User: The target is the oxygen regulatory protein NreC from bacterium BMS3Bbin02, or possibly one domain of it, and the binder is a 63-residue minibinder.

Target: MKRIRIVLADAHVVLRSGLKALLEQEDDLIVVGEAADGVTCVEQVLALTPDIVILGISMPRSDGFETLEQIRMKAPETRVLILTMYDSVGYLRRVLALGGTGYVPKRATADELLTAVHTVYDGGVYLHPDFTWVLTGPDGNLSNTNHPLQNTTRMRYDTLSKHEAEIFRLVAMGYHNTEIAELVHLSVRTIEHHKSRFMQKLDVHSRAGVVRCAIELGILQ

Starting binder: SSLFDQVKELVEEGYGELMVVAYGIYKNPSLTRKELMKKREEILDNSDDIDDYVKKRVEFFEQ

A model of the two together, with the target as the first chain:
Amino acid sequence: MKRIRIVLADAHVVLRSGLKALLEQEDDLIVVGEAADGVTCVEQVLALTPDIVILGISMPRSDGFETLEQIRMKAPETRVLILTMYDSVGYLRRVLALGGTGYVPKRATADELLTAVHTVYDGGVYLHPDFTWVLTGPDGNLSNTNHPLQNTTRMRYDTLSKHEAEIFRLVAMGYHNTEIAELVHLSVRTIEHHKSRFMQKLDVHSRAGVVRCAIELGILQ
Amino acid sequence: SSLFDQVKELVEEGYGELMVVAYGIYKNPSLTRKELMKKREEILDNSDDIDDYVKKRVEFFEQ
């Protein structure tokens, strides 16, 4: 049986060890190499000629875009699946322009990552549902499948203002009001106002509820 | 760095279900993805802040 040959590139040993174990539970997948940085990633790809690289963007000693460019230039038959915390239009467009074929947020489920691997191997482009708005350009059409099960916490979070969202994240990380006020250059009274509003919008009533909500949203994990 | 520090960094960077399931399988290959997600929910329900959550995640990974 031929297996899809994968190189894992990410700075986090915990994540790489876990991803290898997860991927290798599938009979048709094998991790043939690992890298903690972009330079090592390119070396592994050239030496091992994998079918897919799973590439974390925020690696030491090179950015992930430079690594993607090197792989596309030197090993064009290797497909690149990007695993990223970023969801900006600029990042997604640049990945696609550089020839990346998969774009998956770090908050993705195990099943979503496995689906992405198989889609990319089969010659498709994979965009996680959180990024499908990139496909709604002049020639895109995603309207027929846009309402699976909705995440109520996510919908509530999307109603937060910029300040409310930043303060929510800092509260979830354990900062006190005075620390938050200093970090974001607002008064403590203004912090209290924003906390009251985000707690109402998110339907949370305690710090533990704030932490749980942040983890559910993938802002903290 | 310690496992606590590494897990905390991953939690802060947003590696939610993926880290929990993937590293959980690595440490305990007999556990299913469903069991690992159920345990994540239990730990979430019983954690007071991010450090408490990370501590309980690490304790689970190390058993």
């Amino acid at each position: 049986m031929k297996r899809i040959r994968i190189v894992l590139a990410d700075a986090h040993v915990v994540l790489r060890s876990g991803l290898k174990a997860l991927l290798e539970q599938e009979d048709d997948l094998i991790v043939v190499g690992e890298a903690a940085d972009g330079v090592t990633c390119v070396e592994q790809v050239l030496a091992l000629t994998p079918d897919i690289v799973i590439l974390g963007i925020s690696m030491p000693r090179s950015d992930g875009f430079e690594t993607l460019e090197q792989i596309r230039m030197k090993a064009p038959e290797t497909r690149v699946l990007i695993l990223t915390m970023y969801d900006s239009v600029g990042y997604l467009r640049r990945v696609l322009a550089l020839g990346g074929t998969g774009y998956v947020p770090k908050r993705a489920t195990a099943d979503e990552l496995l689906t992405a691997v198989h889609t990319v191997y089969d010659g498709g482009v994979y965009l996680h549902p959180d990024f499908t708005w990139v496909l709604t350009g002049p020639d895109g059409n995603l309207s027929n499948t846009n309402h699976p099960l909705q995440n109520t916490t996510r919908m509530r979070y999307d109603t937060l203002s910029k300040h409310e969202a930043e303060i929510f994240r800092l509260v979830a990380m354990g900062y006190h009001n005075t620390e938050i006020a200093e970090l974001v250059h607002l008064s403590v009274r203004t912090i209290e106002h924003h906390k009251s509003r985000f707690m109402q919008k998110l339907d949370v009533h305690s710090r533990a509820g704030v932490v749980r909500c942040a983890i559910e949203l993938g802002i903290l994990q | 760095s310690s496992l606590f520090d590494q897990v905390k960094e991953l939690v802060e960077e947003g590696y939610g279900e993926l880290m929990v399931v993937a590293y959980g399988i690595y440490k305990n290959p007999s556990l299913t993805r469903k069991e690992l997600m159920k345990k994540r929910e239990e730990i979430l329900d019983n954690s007071d802040d991010i450090d408490d959550y990370v501590k309980k995640r690490v304790e689970f990974f190390e058993q």

Where does the binder sit?

Reply: Its first two helices cover a largely hydrophobic patch that includes target V14, L15, G18, L19 and L22, bordered by H12 and K106. It also reaches the target's C-terminal region, around R212 and I215. All structures and outcomes here are computed, and none has been measured experimentally.

User: With that design as the baseline, what does the binder swap M19F do to the strength of the complex?

Reply: It is predicted to strengthen it. In the binder's second helix, M19 only grazes target L15, whereas F19 rests against both V14 and L15. Next door, binder L18 gains a backbone hydrogen bond with target A108 and contact with A110. The rigid ring probably fills this greasy surface better than flexible methionine. M19F joins the baseline.

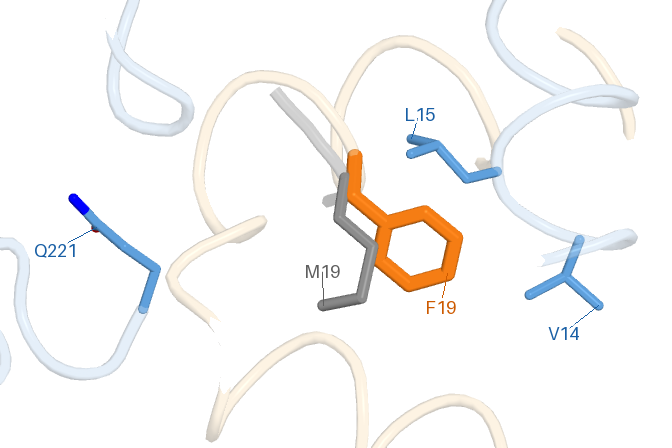
M19F beside target V14, L15 and Q221, with the old side chain gray, the new one orange and target residues blue. Dashes in these pictures mark polar contacts in a single prediction; the description keeps to bonds found in a majority of the models.

User: What consequence do L3W and E13Q have for binding?

Reply: Predicted binding becomes much weaker, so the baseline stays. In the binder's first helix, L3 brushes target V14 and E13 hydrogen-bonds to target H12. The variant has no reliable placement on the target. Added bulk or the lost negative charge could be responsible, but the pair cannot separate them.

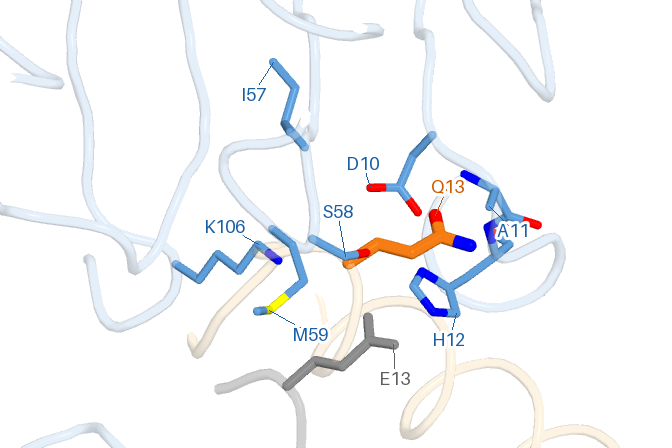
E13Q laid onto the earlier pose, near target D10, H12 and K106.

User: Do L3F and F19L compromise recognition of the target?

Reply: Yes, recognition is predicted to suffer. Binder F3 and L10 gain packing against target V14, but binder L19 only skims V14, where F19 covers V14 and L15. Binder L18 loses its links to target A108 and A110, and binder D45 its salt bridge to target R212. Losing the ring at 19 plausibly outweighs the gains. Neither swap is kept.

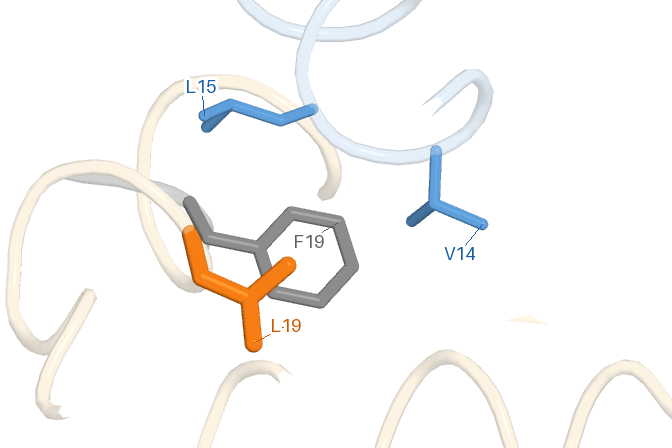
F19L beside target V14 and L15.

User: If a variant with V11W and L18D were built, would it beat the baseline?

Reply: Probably not; it is expected to fall far short, and is dropped. Binder L18 nestles among target L19, L83, A110 and L113. D18 instead lies against target T109 and A110, hydrogen-bonding to the latter's backbone. Binder position 11, in the first helix, trades target L220 and Q221 for M199 and H205, and the pose shifts. A carboxylate likely suits the leucine's oily pocket poorly, though W11 may contribute.

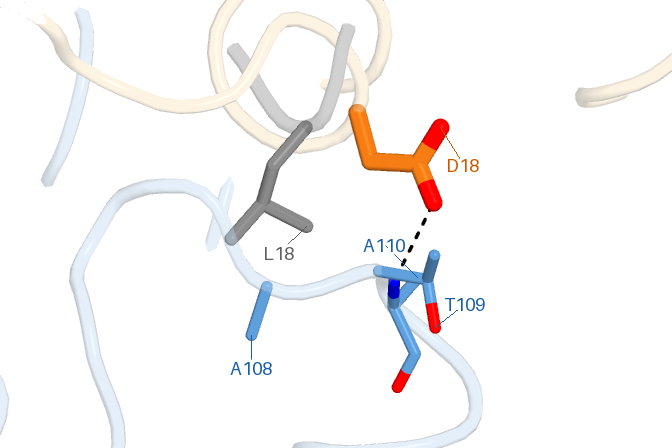
L18D near target A108, T109 and A110, with the old binder laid onto the new pose.

User: Predict the effect of A22L and Y26L on complex formation.

Reply: It is predicted to be strongly disfavoured, so both are left out. On the binder's second helix, A22 fits against target G18, L19 and L22, while Y26 covers target S17 and A21. No dependable pose emerges for the variant. Alanine facing glycine lets helices approach closely, so leucine may wedge them apart, though losing the tyrosine could also matter.

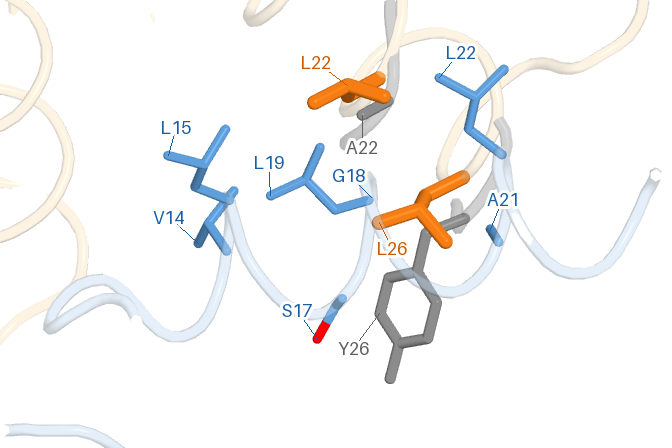
A22L and Y26L with target S17, G18, L19, A21 and L22.

User: For binding, is L10T an upgrade or a downgrade?

Reply: A large predicted downgrade. L10, in the binder's first helix, presses against target H12 and L15, while T10 scarcely reaches target V14. Binder I50 also loses contact with target M173. Threonine seems too short and polar to fill the space, and it is less favourable in helices. L10 stays.

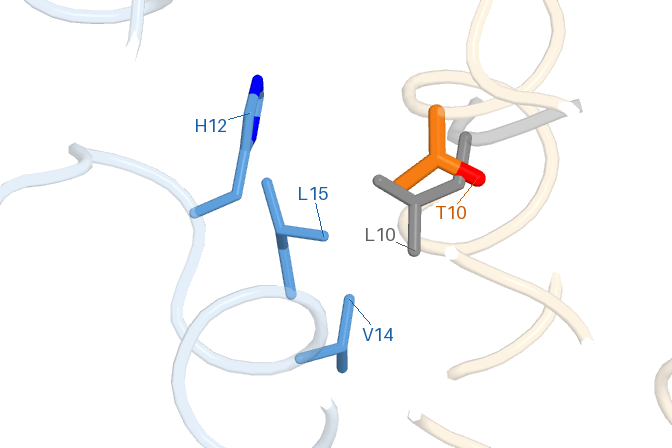
L10T beside target H12, V14 and L15.

User: What do V11N and L44G do to the strength of the complex?

Reply: They are predicted to weaken it greatly. Binder V11 contacts target L220 and Q221, and L44, in the binder's third helix, leans on target I215. The variant cannot be placed with confidence. Both swaps remove hydrophobic surface, and glycine may also loosen its helix. The baseline is unchanged.

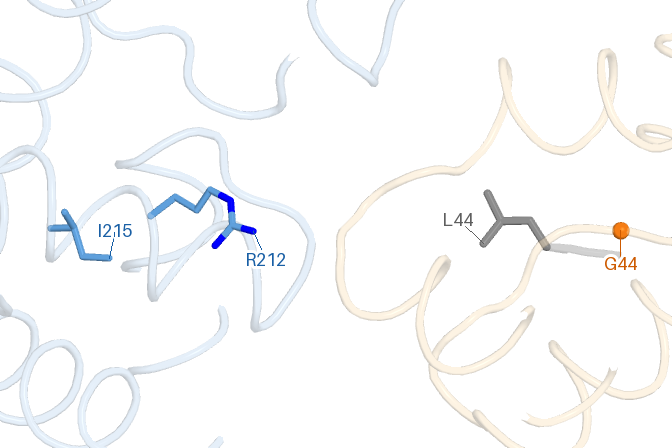
L44G near target R212 and I215.

User: What consequence do Y15H and M37Q have for binding?

Reply: Modelled binding becomes stronger, and both enter the baseline. In the loop after the binder's first helix, Y15 hydrogen-bonds to target D10 and touches H12, L15 and K106. H15 keeps the target L15 and K106 contacts and hydrogen-bonds to K106 instead, while binder L10 picks up target V14. Position 37, in the binder's third helix, has no lasting contact either way. The smaller ring may suit this polar edge, but neither swap can take sole credit.

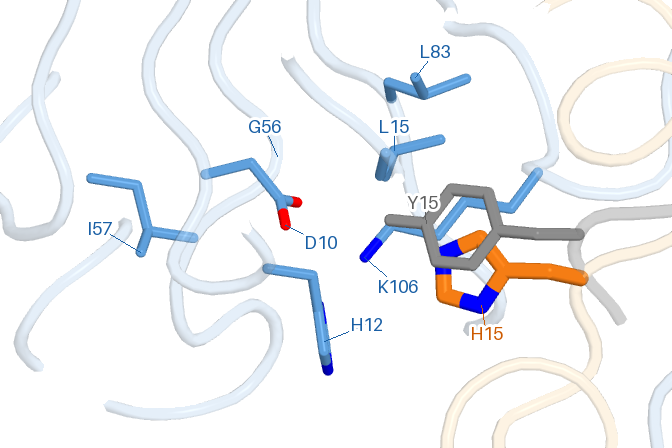
Y15H among target D10, H12, L15 and K106.

User: Do L18W and F19Y compromise recognition?

Reply: Yes, severely, according to the prediction. Binder L18 sits among target L19, L83, T109, A110 and L113, and binder F19 covers target V14 and L15. The variant yields no trustworthy pose. Tryptophan may overfill the pocket, or tyrosine's hydroxyl may lack a partner on the nonpolar surface. Neither is adopted.

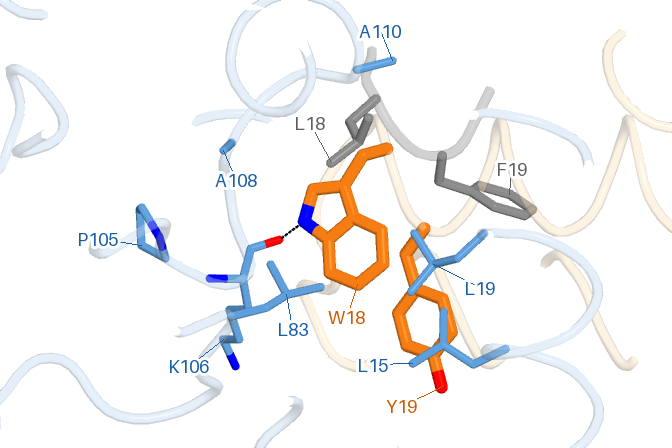
L18W and F19Y with target L15, L19, L83 and A110.

User: Would a variant with A22N and E41Y beat the baseline?

Reply: Probably not; its predicted binding is far poorer, so it is set aside. Binder A22 tucks against target G18, L19 and L22, while E41, in the binder's third helix, only grazes target R212. The new contacts are uncertain because no convincing pose forms. Crowding at 22 would fit both this result and the A22L variant, although neither isolates that position.

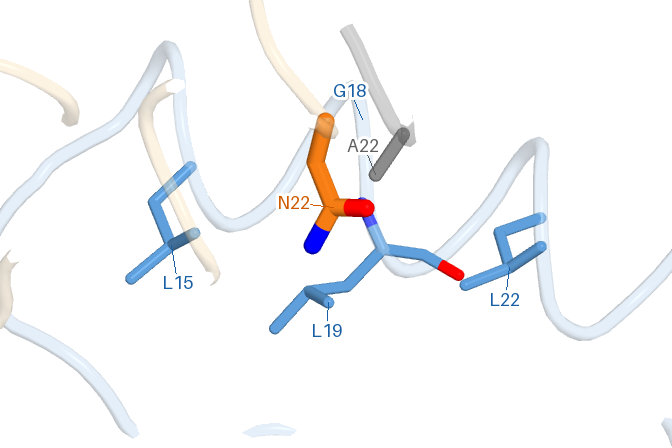
A22N laid onto the earlier pose, beside target L15, G18, L19 and L22.

User: Predict how Q37R and R40Y affect complex formation.

Reply: It is predicted to be heavily disfavoured, and the baseline holds. Neither of these residues in the binder's third helix touches the target consistently in the baseline, and the variant has no reliable placement. The contacts do not explain this result.

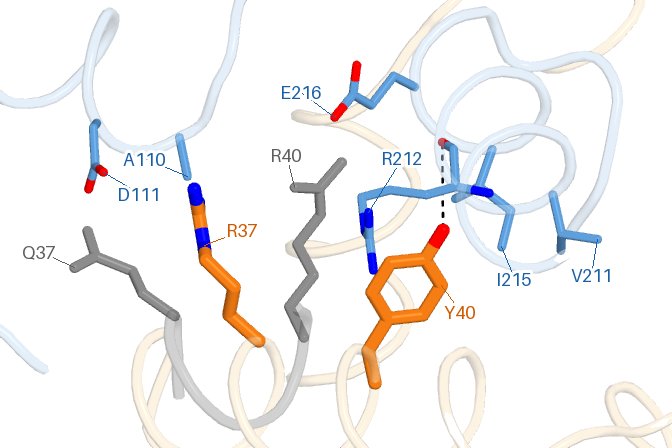
Q37R and R40Y with target D111, R212, I215 and E216.

User: Is Y26K an upgrade or a downgrade for binding?

Reply: A predicted downgrade. Binder Y26 spans target S17 and A21, whereas K26 keeps only S17. Binder L3 gains contact with target V14, apparently without making up the difference. A broad ring probably covers these small side chains better than a flexible, charged lysine. Y26 remains.

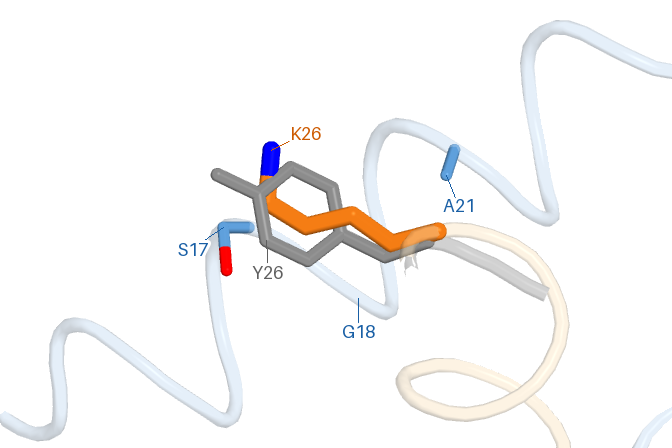
Y26K beside target S17, G18 and A21.

User: What do E13W and Y53N do to the strength of the complex?

Reply: They sharply weaken it in the prediction, so neither is kept. Binder E13 hydrogen-bonds to target H12, and Y53, in the binder's fourth helix, rests on target I215. The variant's position on the target is unresolved. As with the E13Q variant, removing the acid near target H12 and K106 may be costly, but both variants carry a second swap.

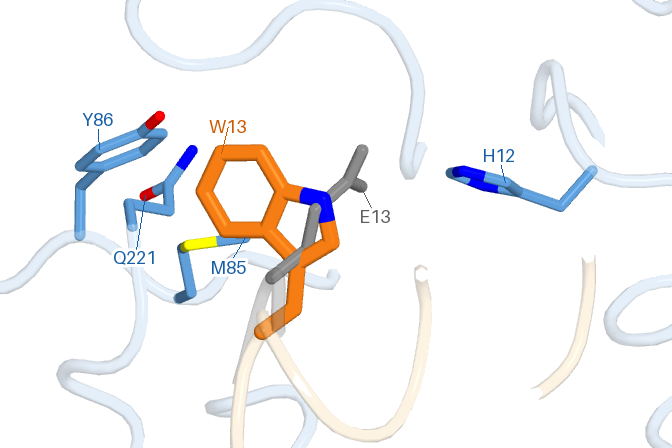
E13W laid onto the earlier pose, near target H12, M85 and Y86.

User: What consequence does I25K have for binding?

Reply: Computed binding becomes much weaker. I25, in the binder's second helix, meets target A21, L22 and Q25. K25 retains only the polar Q25, and the pose shifts. This suggests that target A21 and L22 need a hydrophobic partner to keep the helix seated. The baseline keeps I25.

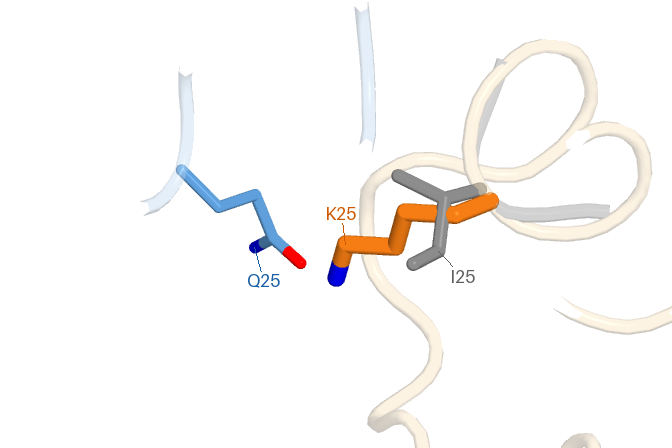
I25K beside target Q25, with the old binder laid onto the new pose.

User: Do H15Y and R57L compromise recognition?

Reply: No, recognition is predicted to improve, and both are carried forward. Binder Y15 lies against target L15 and K106 as H15 does, but without the hydrogen bond, while binder E13 gains a salt bridge to K106. Position 57, in the binder's fourth helix, makes no persistent contact before or after. The salt bridge may help, or L57 may act through the binder's fold. Since paired swaps improve the prediction in both directions at 15, neither ring is shown to be superior.

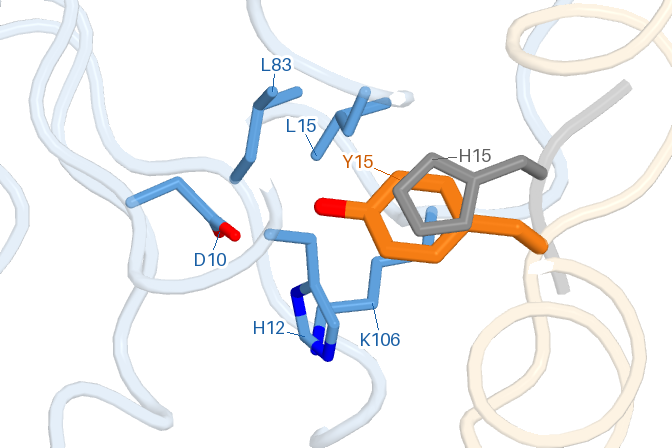
H15Y among target D10, H12, L15 and K106.

User: Which design is best overall?

Reply: The one carrying M19F, M37Q and R57L, with position 15 back to tyrosine. Its predicted binding is far better than the starting design's, and its interface is modelled with confidence.

Final binder: SSLFDQVKELVEEGYGELFVVAYGIYKNPSLTRKELQKKREEILDNSDDIDDYVKKLVEFFEQ

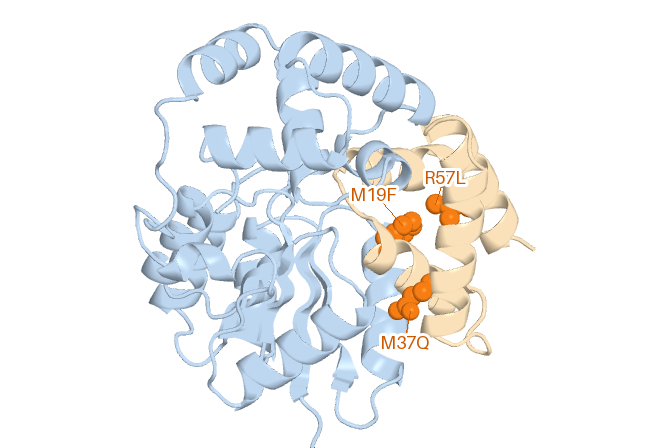
The whole final complex, with the target pale blue, the binder pale orange and the side chains changed by M19F, M37Q and R57L as orange spheres.

User: What does this target want from a binder?

Reply: The predictions favour a closely fitted hydrophobic face. Single swaps support binder L10 against target H12 and L15, binder F19 over target V14 and L15, binder I25 against target A21 and L22, and binder Y26 across target S17 and A21. Paired swaps suggest, less firmly, keeping leucine at binder position 18 for the pocket by target L83 and L113, and a small alanine at binder position 22 opposite target G18.

Around that face, the favoured design pairs binder E13 with target H12 and K106, a ring at binder position 15 with target L15 and K106, and binder R33, never varied, with target E26 and D111. It has no steady contact with the target's C-terminal region. The predictions argue against putting charged or short polar side chains on the hydrophobic face and, more tentatively, against enlarging binder positions 18 and 22 or removing the acid at 13.